Q: A tryptophan stands out in one strand of this site, on a putative restriction endonuclease domain-containing protein from Fimbriimonas ginsengisoli. The binder is an antibody Fv, with its heavy chain (HC) and light chain (LC) each numbered sequentially.

Target: MAGASRNQLELQSALATEIGAALKGRPCRLLGQDTKVWIDKTNVYFYPDATIACPPNFVDDANGVIDNPTVIFEVLSTGTATFDRSAKFADYRSLSSLRDYVLIDSERRVVEVFSLEDGEWLVRSYESGSMRIPSVNVDVDLDELYRHVVLK

Starting binder: VH: QVQLPESGPRLVKPSETLSLTCSVSGESISNEAAWWTWIRQHPGKGLEWIGNILPIGVRQYSPSLKTRLTISIDTSKNQFYLRLNSATAADTAVYYCARANELLDDDGWRFKKVDVWGQGTTVTVSS VL: DIVMTQSPLSLPVTPGEPASISCRSSQSFVEYNRRPYVDWYLQKPGQSPQLLIYLASNRFSGVPDRFSGSGSGTYFTLKISRVEAEDVGVYYCMQNTPSGPTFGQGTKVEIK

Backbone model:
Amino acid sequence: MAGASRNQLELQSALATEIGAALKGRPCRLLGQDTKVWIDKTNVYFYPDATIACPPNFVDDANGVIDNPTVIFEVLSTGTATFDRSAKFADYRSLSSLRDYVLIDSERRVVEVFSLEDGEWLVRSYESGSMRIPSVNVDVDLDELYRHVVLK
Amino acid sequence: QVQLPESGPRLVKPSETLSLTCSVSGESISNEAAWWTWIRQHPGKGLEWIGNILPIGVRQYSPSLKTRLTISIDTSKNQFYLRLNSATAADTAVYYCARANELLDDDGWRFKKVDVWGQGTTVTVSS
Amino acid sequence: DIVMTQSPLSLPVTPGEPASISCRSSQSFVEYNRRPYVDWYLQKPGQSPQLLIYLASNRFSGVPDRFSGSGSGTYFTLKISRVEAEDVGVYYCMQNTPSGPTFGQGTKVEIK
């Protein structure tokens, strides 16, 4: 795994803080960036920046592999967003557990939340206020998420 | 060269569903960078974005229209569609389909250009 | 929603003279993002809109160099250095943030 930029590190830390606080006392758990998600249909492994599973099903405890994410978070670097919206997302959507897919831009204040609603996937973009993650009933304040992000 | 002809009924009765088709020619609708777009222009007023659809079937809707709006795509026919339920006179407009092509700038930032427009089709909602 | 307000709404011009159209956004793009997500379109009579300027200042392919765009923050300007008869039509600014675009009201440019 390539090294993370300053902004990616700050976003990953803020995400863990905000989501972790929101999930306290609930059966859903946030798992960090070393978690592997196995896509059985294509036999591919992804390493999301964070994931929520309710509860996680570890198919390989020793290597930290789950197969049942409810929410996937990806912190975008320059040039990766098209792949994250296309082939990668298509593989994640094959998992019946997935309800939300969240793309967080590290170089501008933009969050895209892809949500499964009534059998269809919708995208909402957030640039201010709070983003909504419907499947786990969590709101994340973008001011807190981006507090230490340095924009060019 | 990419062309985006719109088609569908030009007269819609109040409370009925407005339905339009955009046929994409000169390019595959499966272009991963394309946000396939509907925009309308009201009589004597400006332009209003309606919504987008990605080739993988993900939709983005204008909040003001979301409750009545469905945008869909059929990649085998190279077409995408607009459905707007419960039409009223306020929906009378020229409807354009368009391609919003997502690109990177010199600094690697993503942006969209609405760089191809259809010719437009006038839809009148009237009894 | 970000509201885009154009001025003037009607602009009679004489060929050969300069013209200027302004667009003000209800929110600053600089505070959260440092990119000027403002585009300009021309809709000639009887035609569909066509892109002129993107990201506030970049001319789209094939657009004559008499068109220029500038601005940052909340205030953006399209200038035509010497108006030609073919430049008549309605000019729109558009904010183009990821949450979805919104358009200004349009500026009708016509020959005096």
């Amino acid at each position: 795994m390539a090294g993370a930029s300053r902004n990616q590190l700050e976003l990953q830390s803020a995400l863990a803080t905000e989501i972790g606080a929101a999930l306290k006392g609930r059966p859903c758990r946030l798992l960090g960036q070393d978690t592997k998600v196995w896509i059985d249909k294509t036999n591919v492994y992804f390493y999301p920046d964070a994931t929520i599973a309710c509860p996680p099903n570890f198919v390989d405890d020793a290597n930290g592999v789950i197969d049942n994410p409810t929410v996937i978070f990806e912190v975008l670097s320059t040039g990766t967003a098209t792949f994250d919206r296309s082939a990668k997302f298509a593989d994640y959507r094959s998992l019946s557990s997935l309800r939300d897919y969240v793309l967080i831009d590290s170089e501008r204040r933009v969050v895209e939340v892809f949500s499964l609603e009534d059998g269809e996937w919708l995208v909402r973009s957030y640039e201010s206020g709070s983003m909504r993650i419907p499947s786990v009933n969590v709101d994340v304040d973008l001011d807190e998420l981006y507090r230490h992000v340095v924009l060019k | 060269q990419v062309q985006l002809p719109e088609s569908g009924p030009r007269l819609v009765k109040p409370s009925e569903t407005l339905s339009l088709t955009c046929s994409v020619s000169g390019e595959s609708i499966s272009n991963e960078a394309a946000w396939w777009t509907w925009i309308r222009q009201h009589p004597g007023k400006g332009l209003e974005w309606i919504g987008n659809i990605l080739p993988i079937g993900v939709r983005q809707y204008s909040p003001s229209l979301k409750t009545r709006l469905t945008i869909s795509i059929d990649t085998s026919k190279n077409q995408f569609y607009l459905r707007l339920n419960s039409a009223t006179a306020a929906d009378t407009a020229v409807y354009y389909c368009a391609r919003a092509n997502e690109l990177l700038d010199d600094d690697g930032w993503r942006f969209k250009k609405v760089d191809v427009w259809g010719q437009g089709t006038t839809v009148t909602v009237s009894s | 929603d970000i509201v885009m307000t154009q001025s003037p709404l009607s602009l009679p011009v004489t060929p050969g003279e300069p013209a200027s159209i302004s667009c003000r956004s209800s929110q600053s793009f600089v505070e959260y993002n440092r990119r000027p997500y403002v585009d300009w379109y021309l809709q000639k009579p009887g035609q569909s809109p066509q892109l002129l300027i993107y990201l506030a200042s970049n001319r789209f392919s094939g657009v004559p160099d008499r068109f220029s765009g500038s601005g940052s923050g909340t205030y953006f300007t399209l200038k035509i250095s010497r108006v030609e008869a073919e430049d008549v039509g309605v000019y729109y600014c558009m904010q183009n943030t990821p949450s979805g675009p919104t358009f200004g009201q349009g500026t009708k440019v016509e020959i005096k």

How do they meet?

A: All structures and outcomes here come from computation, with nothing measured. HC CDR-H2 runs along the target strand carrying Trp121, while CDR-H3 and the LC reach toward target Arg85, Arg108 and Arg109. This design is the first reference for comparison.

Q: The opening round is HC p.Glu102Ile + LC p.Tyr32Gly. What happens?

A: The predicted effect is strongly negative. HC Glu102 forms a salt bridge with target Arg85, and LC Tyr32 rests against target Arg109. The variant has no reliable pose, so either loss could be responsible.

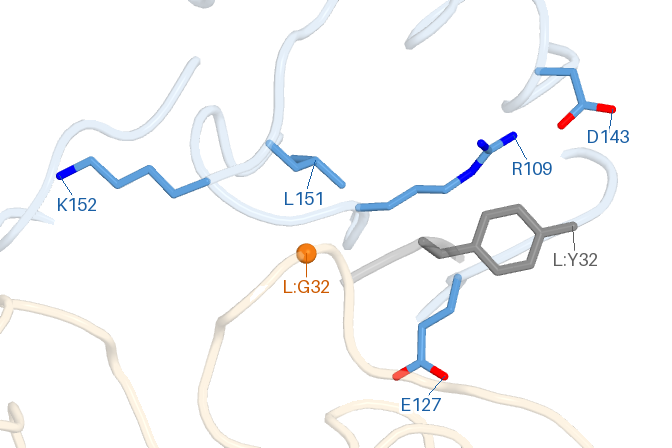
LC p.Tyr32Gly overlaid on the reference pose near target Arg109 and Glu127, with the old side chain gray, the new orange and the target blue. Throughout, dashed lines are the polar contacts of just the one model drawn; only those that persist from model to model count as bonds in the text.

Q: And HC p.Arg59Lys + LC p.Glu31Asp?

A: A predicted gain, making this the reference. In CDR-H2, Lys59 keeps arginine's backbone hydrogen bonds to target Trp121 and Val123 and adds a salt bridge to target Glu120. That charge pairing is the likelier cause, since neither acid at LC 31 makes steady contact.

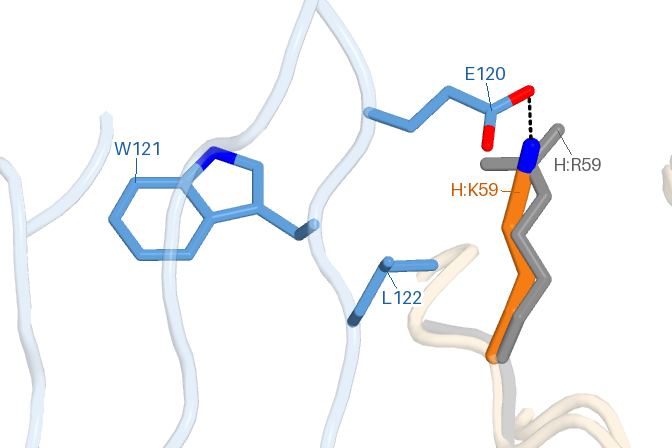
HC p.Arg59Lys with target Glu120, Trp121 and Leu122.

Q: What about HC p.Gly57Phe + HC p.Arg110Val?

A: This is predicted to weaken binding, so the reference stays. In CDR-H3, Val110 keeps a backbone hydrogen bond to target Arg108 but gives up arginine's salt bridge to target Asp105 and its packing on Ala81. Phe57, for all its bulk, only grazes target Arg93 and Trp121.

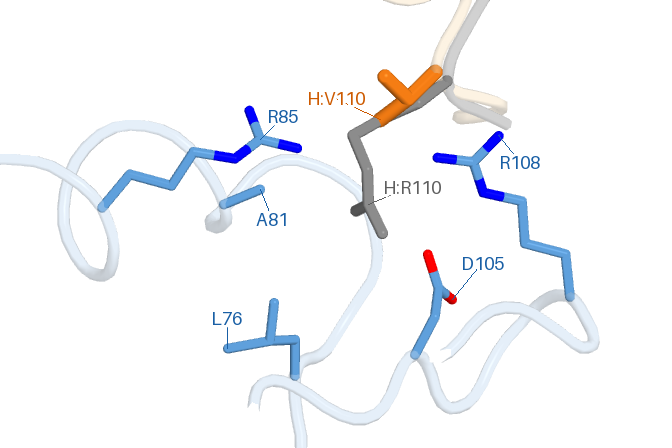
HC p.Arg110Val near target Ala81, Arg85, Asp105 and Arg108.

Q: How does HC p.Trp109Tyr + HC p.Arg110Glu fare?

A: It is a better predicted binder and becomes the reference. Tyr109 keeps tryptophan's contact with target Glu107, though not Arg108. Glu110 removes a positive charge from beside target Arg85 and Arg108, which may outweigh now facing the like charge of target Asp105.

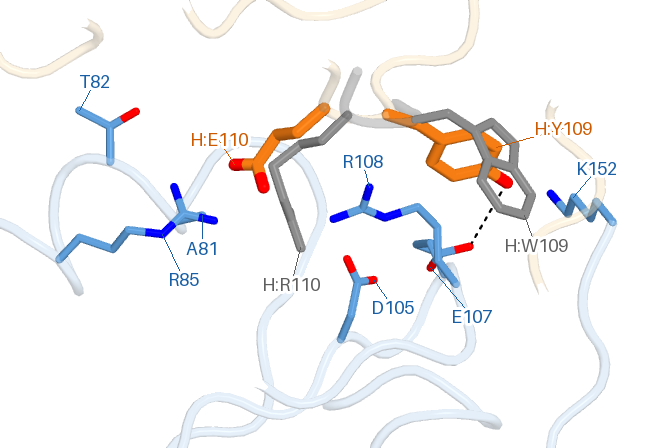
HC p.Trp109Tyr + HC p.Arg110Glu near target Arg85, Asp105, Glu107 and Arg108.

Q: Next is HC p.Leu54Thr + LC p.Ser99Asn.

A: The predicted effect is positive, and both carry forward into the reference. In CDR-L3, serine only lies against target Ser125, whereas the longer Asn99 also reaches Arg124 and hydrogen-bonds to the Ser125 backbone. HC Thr54 loses leucine's contact with target Arg85. The pose shifts too, drawing HC Tyr61 against target Glu120 and HC Gly108 into a backbone hydrogen bond with target Arg108, so credit is hard to assign.

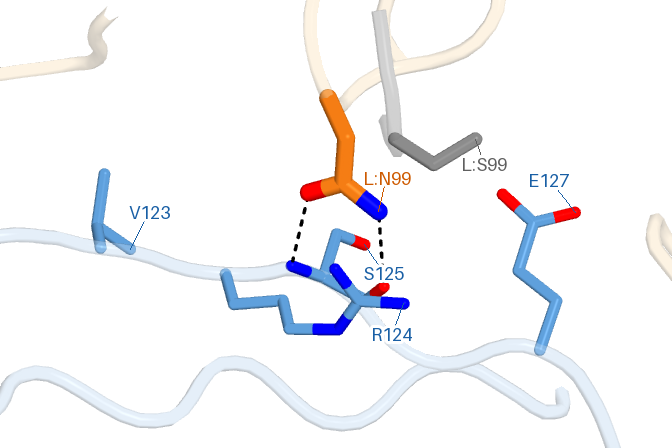
LC p.Ser99Asn with target Val123, Arg124, Ser125 and Glu127.

Q: What does HC p.Tyr61Lys + LC p.Tyr32Phe do?

A: The prediction is essentially unchanged, as is the reference. In CDR-H2, Tyr61 hydrogen-bonds to target Glu120 and lies against Leu122. Lysine offers a salt bridge to Glu120 instead, perhaps an even trade. Either ring at LC 32 merely brushes target Glu127.

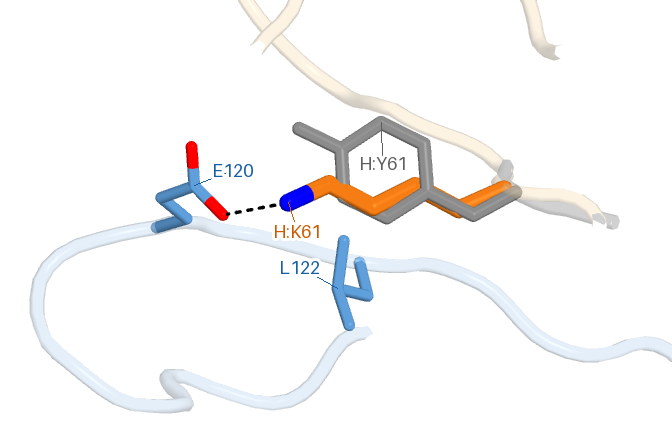
HC p.Tyr61Lys with target Glu120 and Leu122.

Q: And HC p.Tyr61Asn + LC p.Asp31Thr?

A: A predicted loss, and neither is kept. HC Asn61 seems too short to engage target Glu120 and Leu122 as tyrosine does. In CDR-L1, Thr31 loses the packing and backbone hydrogen bond that Asp31 now makes with target Ser128.

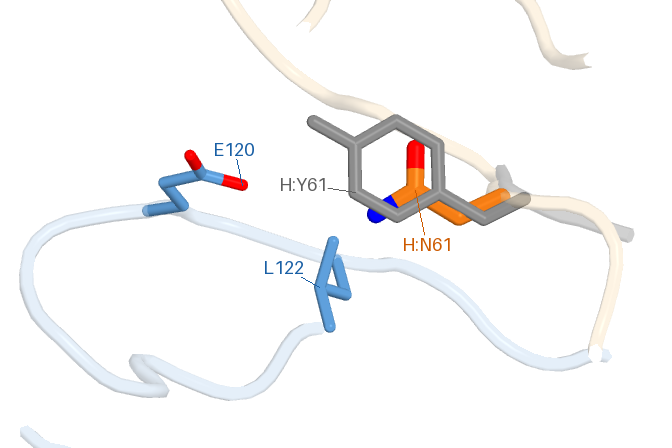
HC p.Tyr61Asn with target Glu120 and Leu122.

Q: What comes of HC p.Gly108Arg + LC p.Tyr37Asp?

A: By the model, it is less likely to bind, so the reference holds. HC Arg108 touches target Thr78 but lacks glycine's backbone hydrogen bond to target Arg108. LC Asp37 loses tyrosine's hydrogen bond to target Glu127, and an acid may be unwelcome near that glutamate.

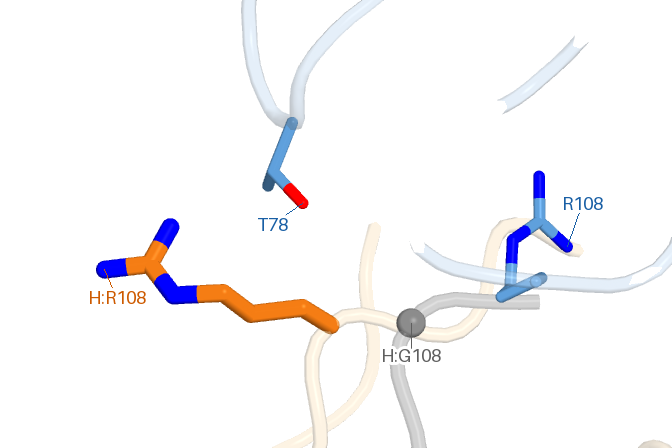
HC p.Gly108Arg with target Thr78 and Arg108.

Q: How about HC p.Lys59Phe + HC p.Tyr61Ser?

A: A large predicted loss, and the pair is dropped. No dependable pose emerges to show new contacts. The reference holds target Glu120 through both Lys59 and Tyr61, and removing the two partners together plausibly undoes that hold.

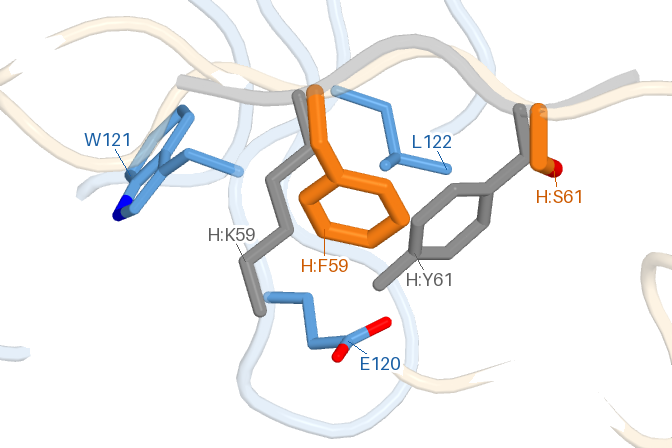
HC p.Lys59Phe + HC p.Tyr61Ser overlaid on the reference pose beside target Glu120, Trp121 and Leu122.

Q: What if two positions revert, with HC p.Glu110Arg + LC p.Asn99Ser?

A: That is a poorer predicted binder, and it is set aside. In the reference, HC Glu110 now pairs with target Arg85. Arginine pairs with target Glu112 instead but brings positive charge up against Arg85. LC Ser99 also loses asparagine's contacts with target Arg124 and Ser125.

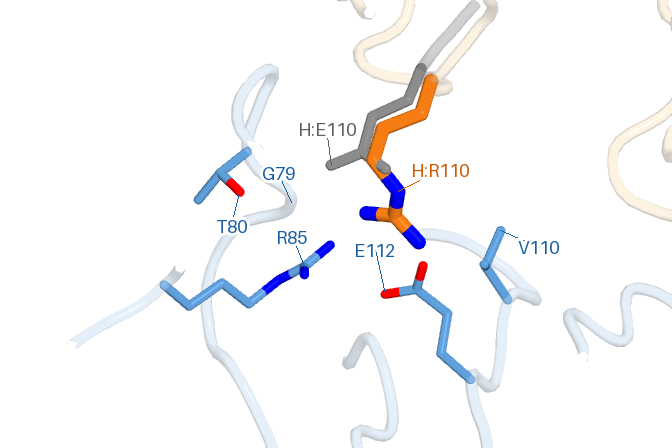
HC p.Glu110Arg near target Arg85, Val110 and Glu112.

Q: And HC p.Tyr61Ser + LC p.Tyr32His?

A: The predicted effect is negative, leaving the reference in place. LC His32 gains a hydrogen bond to target Glu127, but HC Ser61 loses hold of target Glu120 and Leu122. Position 61 again appears to need reach.

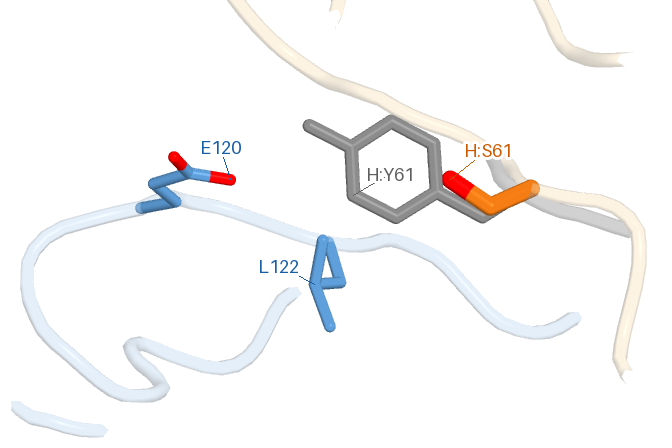
HC p.Tyr61Ser with target Glu120 and Leu122.

Q: What follows from HC p.Glu110Ala + LC p.Tyr32Ser?

A: Predicted binding stays about level, and the reference remains. HC Ala110 sheds both the salt bridge to target Arg85 and the repulsion from target Glu112, which may cancel. LC Ser32 makes no lasting contact, but tyrosine contributes little in this pose.

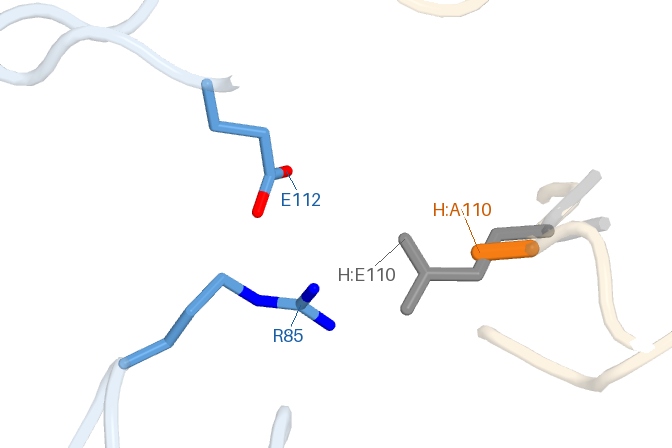
HC p.Glu110Ala with target Arg85 and Glu112.

Q: What about LC p.Asn33Gln + LC p.Tyr37Phe?

A: The predicted effect is neutral, so neither is adopted. Gln33 trades asparagine's hydrogen bonds to target Glu127 and the Arg109 backbone for one to the Glu127 backbone. Phe37 lacks the hydroxyl that bonds to Glu127, but LC Arg35 gains a salt bridge there, possibly compensating.

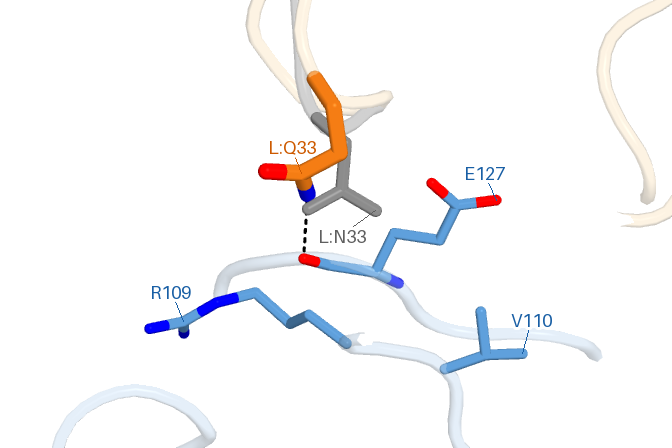
LC p.Asn33Gln with target Arg109, Val110 and Glu127.

Q: And HC p.Lys59Val + LC p.Asn99Ser?

A: This is predicted to weaken binding sharply. HC Val59 keeps the backbone bonds to target Trp121 and Val123 and touches Leu122, but cannot pair with Glu120. LC Ser99 again loses target Arg124 and Ser125. The drop exceeds that of the other Ser99 round, suggesting that Lys59 matters.

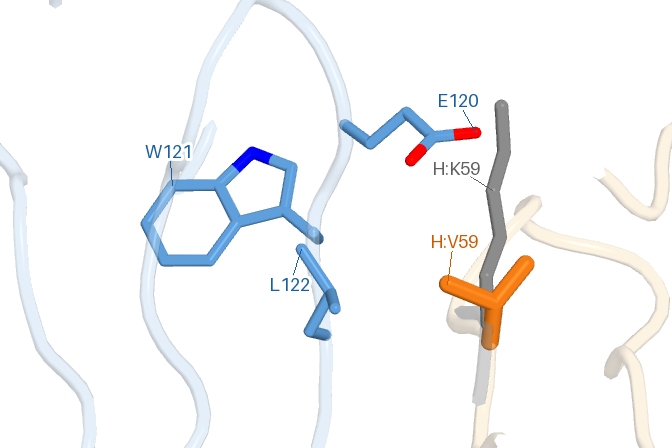
HC p.Lys59Val with target Glu120, Trp121 and Leu122.

Q: Which design is best overall?

A: The reference from round five, a far better predicted binder than the start, with a confidently modelled interface. It carries HC p.Leu54Thr + HC p.Arg59Lys + HC p.Trp109Tyr + HC p.Arg110Glu + LC p.Glu31Asp + LC p.Ser99Asn.

Its sequence: VH: QVQLPESGPRLVKPSETLSLTCSVSGESISNEAAWWTWIRQHPGKGLEWIGNITPIGVKQYSPSLKTRLTISIDTSKNQFYLRLNSATAADTAVYYCARANELLDDDGYEFKKVDVWGQGTTVTVSS VL: DIVMTQSPLSLPVTPGEPASISCRSSQSFVDYNRRPYVDWYLQKPGQSPQLLIYLASNRFSGVPDRFSGSGSGTYFTLKISRVEAEDVGVYYCMQNTPNGPTFGQGTKVEIK

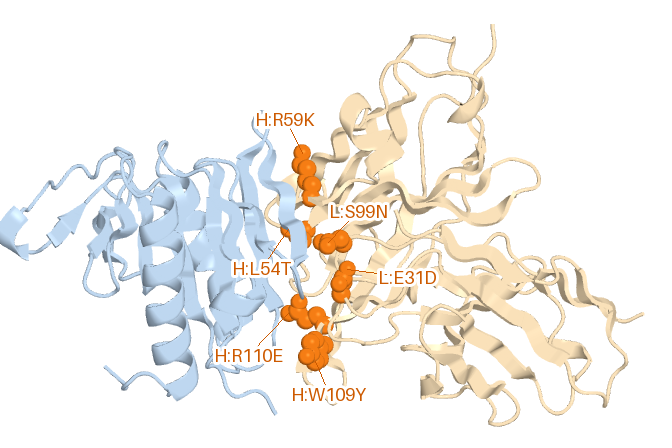
The whole final complex, with the target pale blue, the binder pale orange and side chains that differ from the start as orange spheres.

Q: What does this target want from a binder?

A: Substitutions come in pairs, so single-position lessons are inferences. The predictions favor a CDR-H2 backbone paired with target Trp121 and Val123, with nonpolar HC Trp35 and Val58 covering Val123. Target Glu120 is best met by lysine at HC 59 and a long donor, tyrosine or lysine, at HC 61. They also favor asparagine at LC 99 against target Ser125, glycine at HC 108 beside target Arg108, and a polar partner for target Glu127. Glutamate or alanine suits HC 110, and LC 32 is tolerant in the final pose. The choices to avoid are hydrophobic residues at HC 59, short ones at HC 61, and probably positive charge near target Arg85 or an acid at LC 37.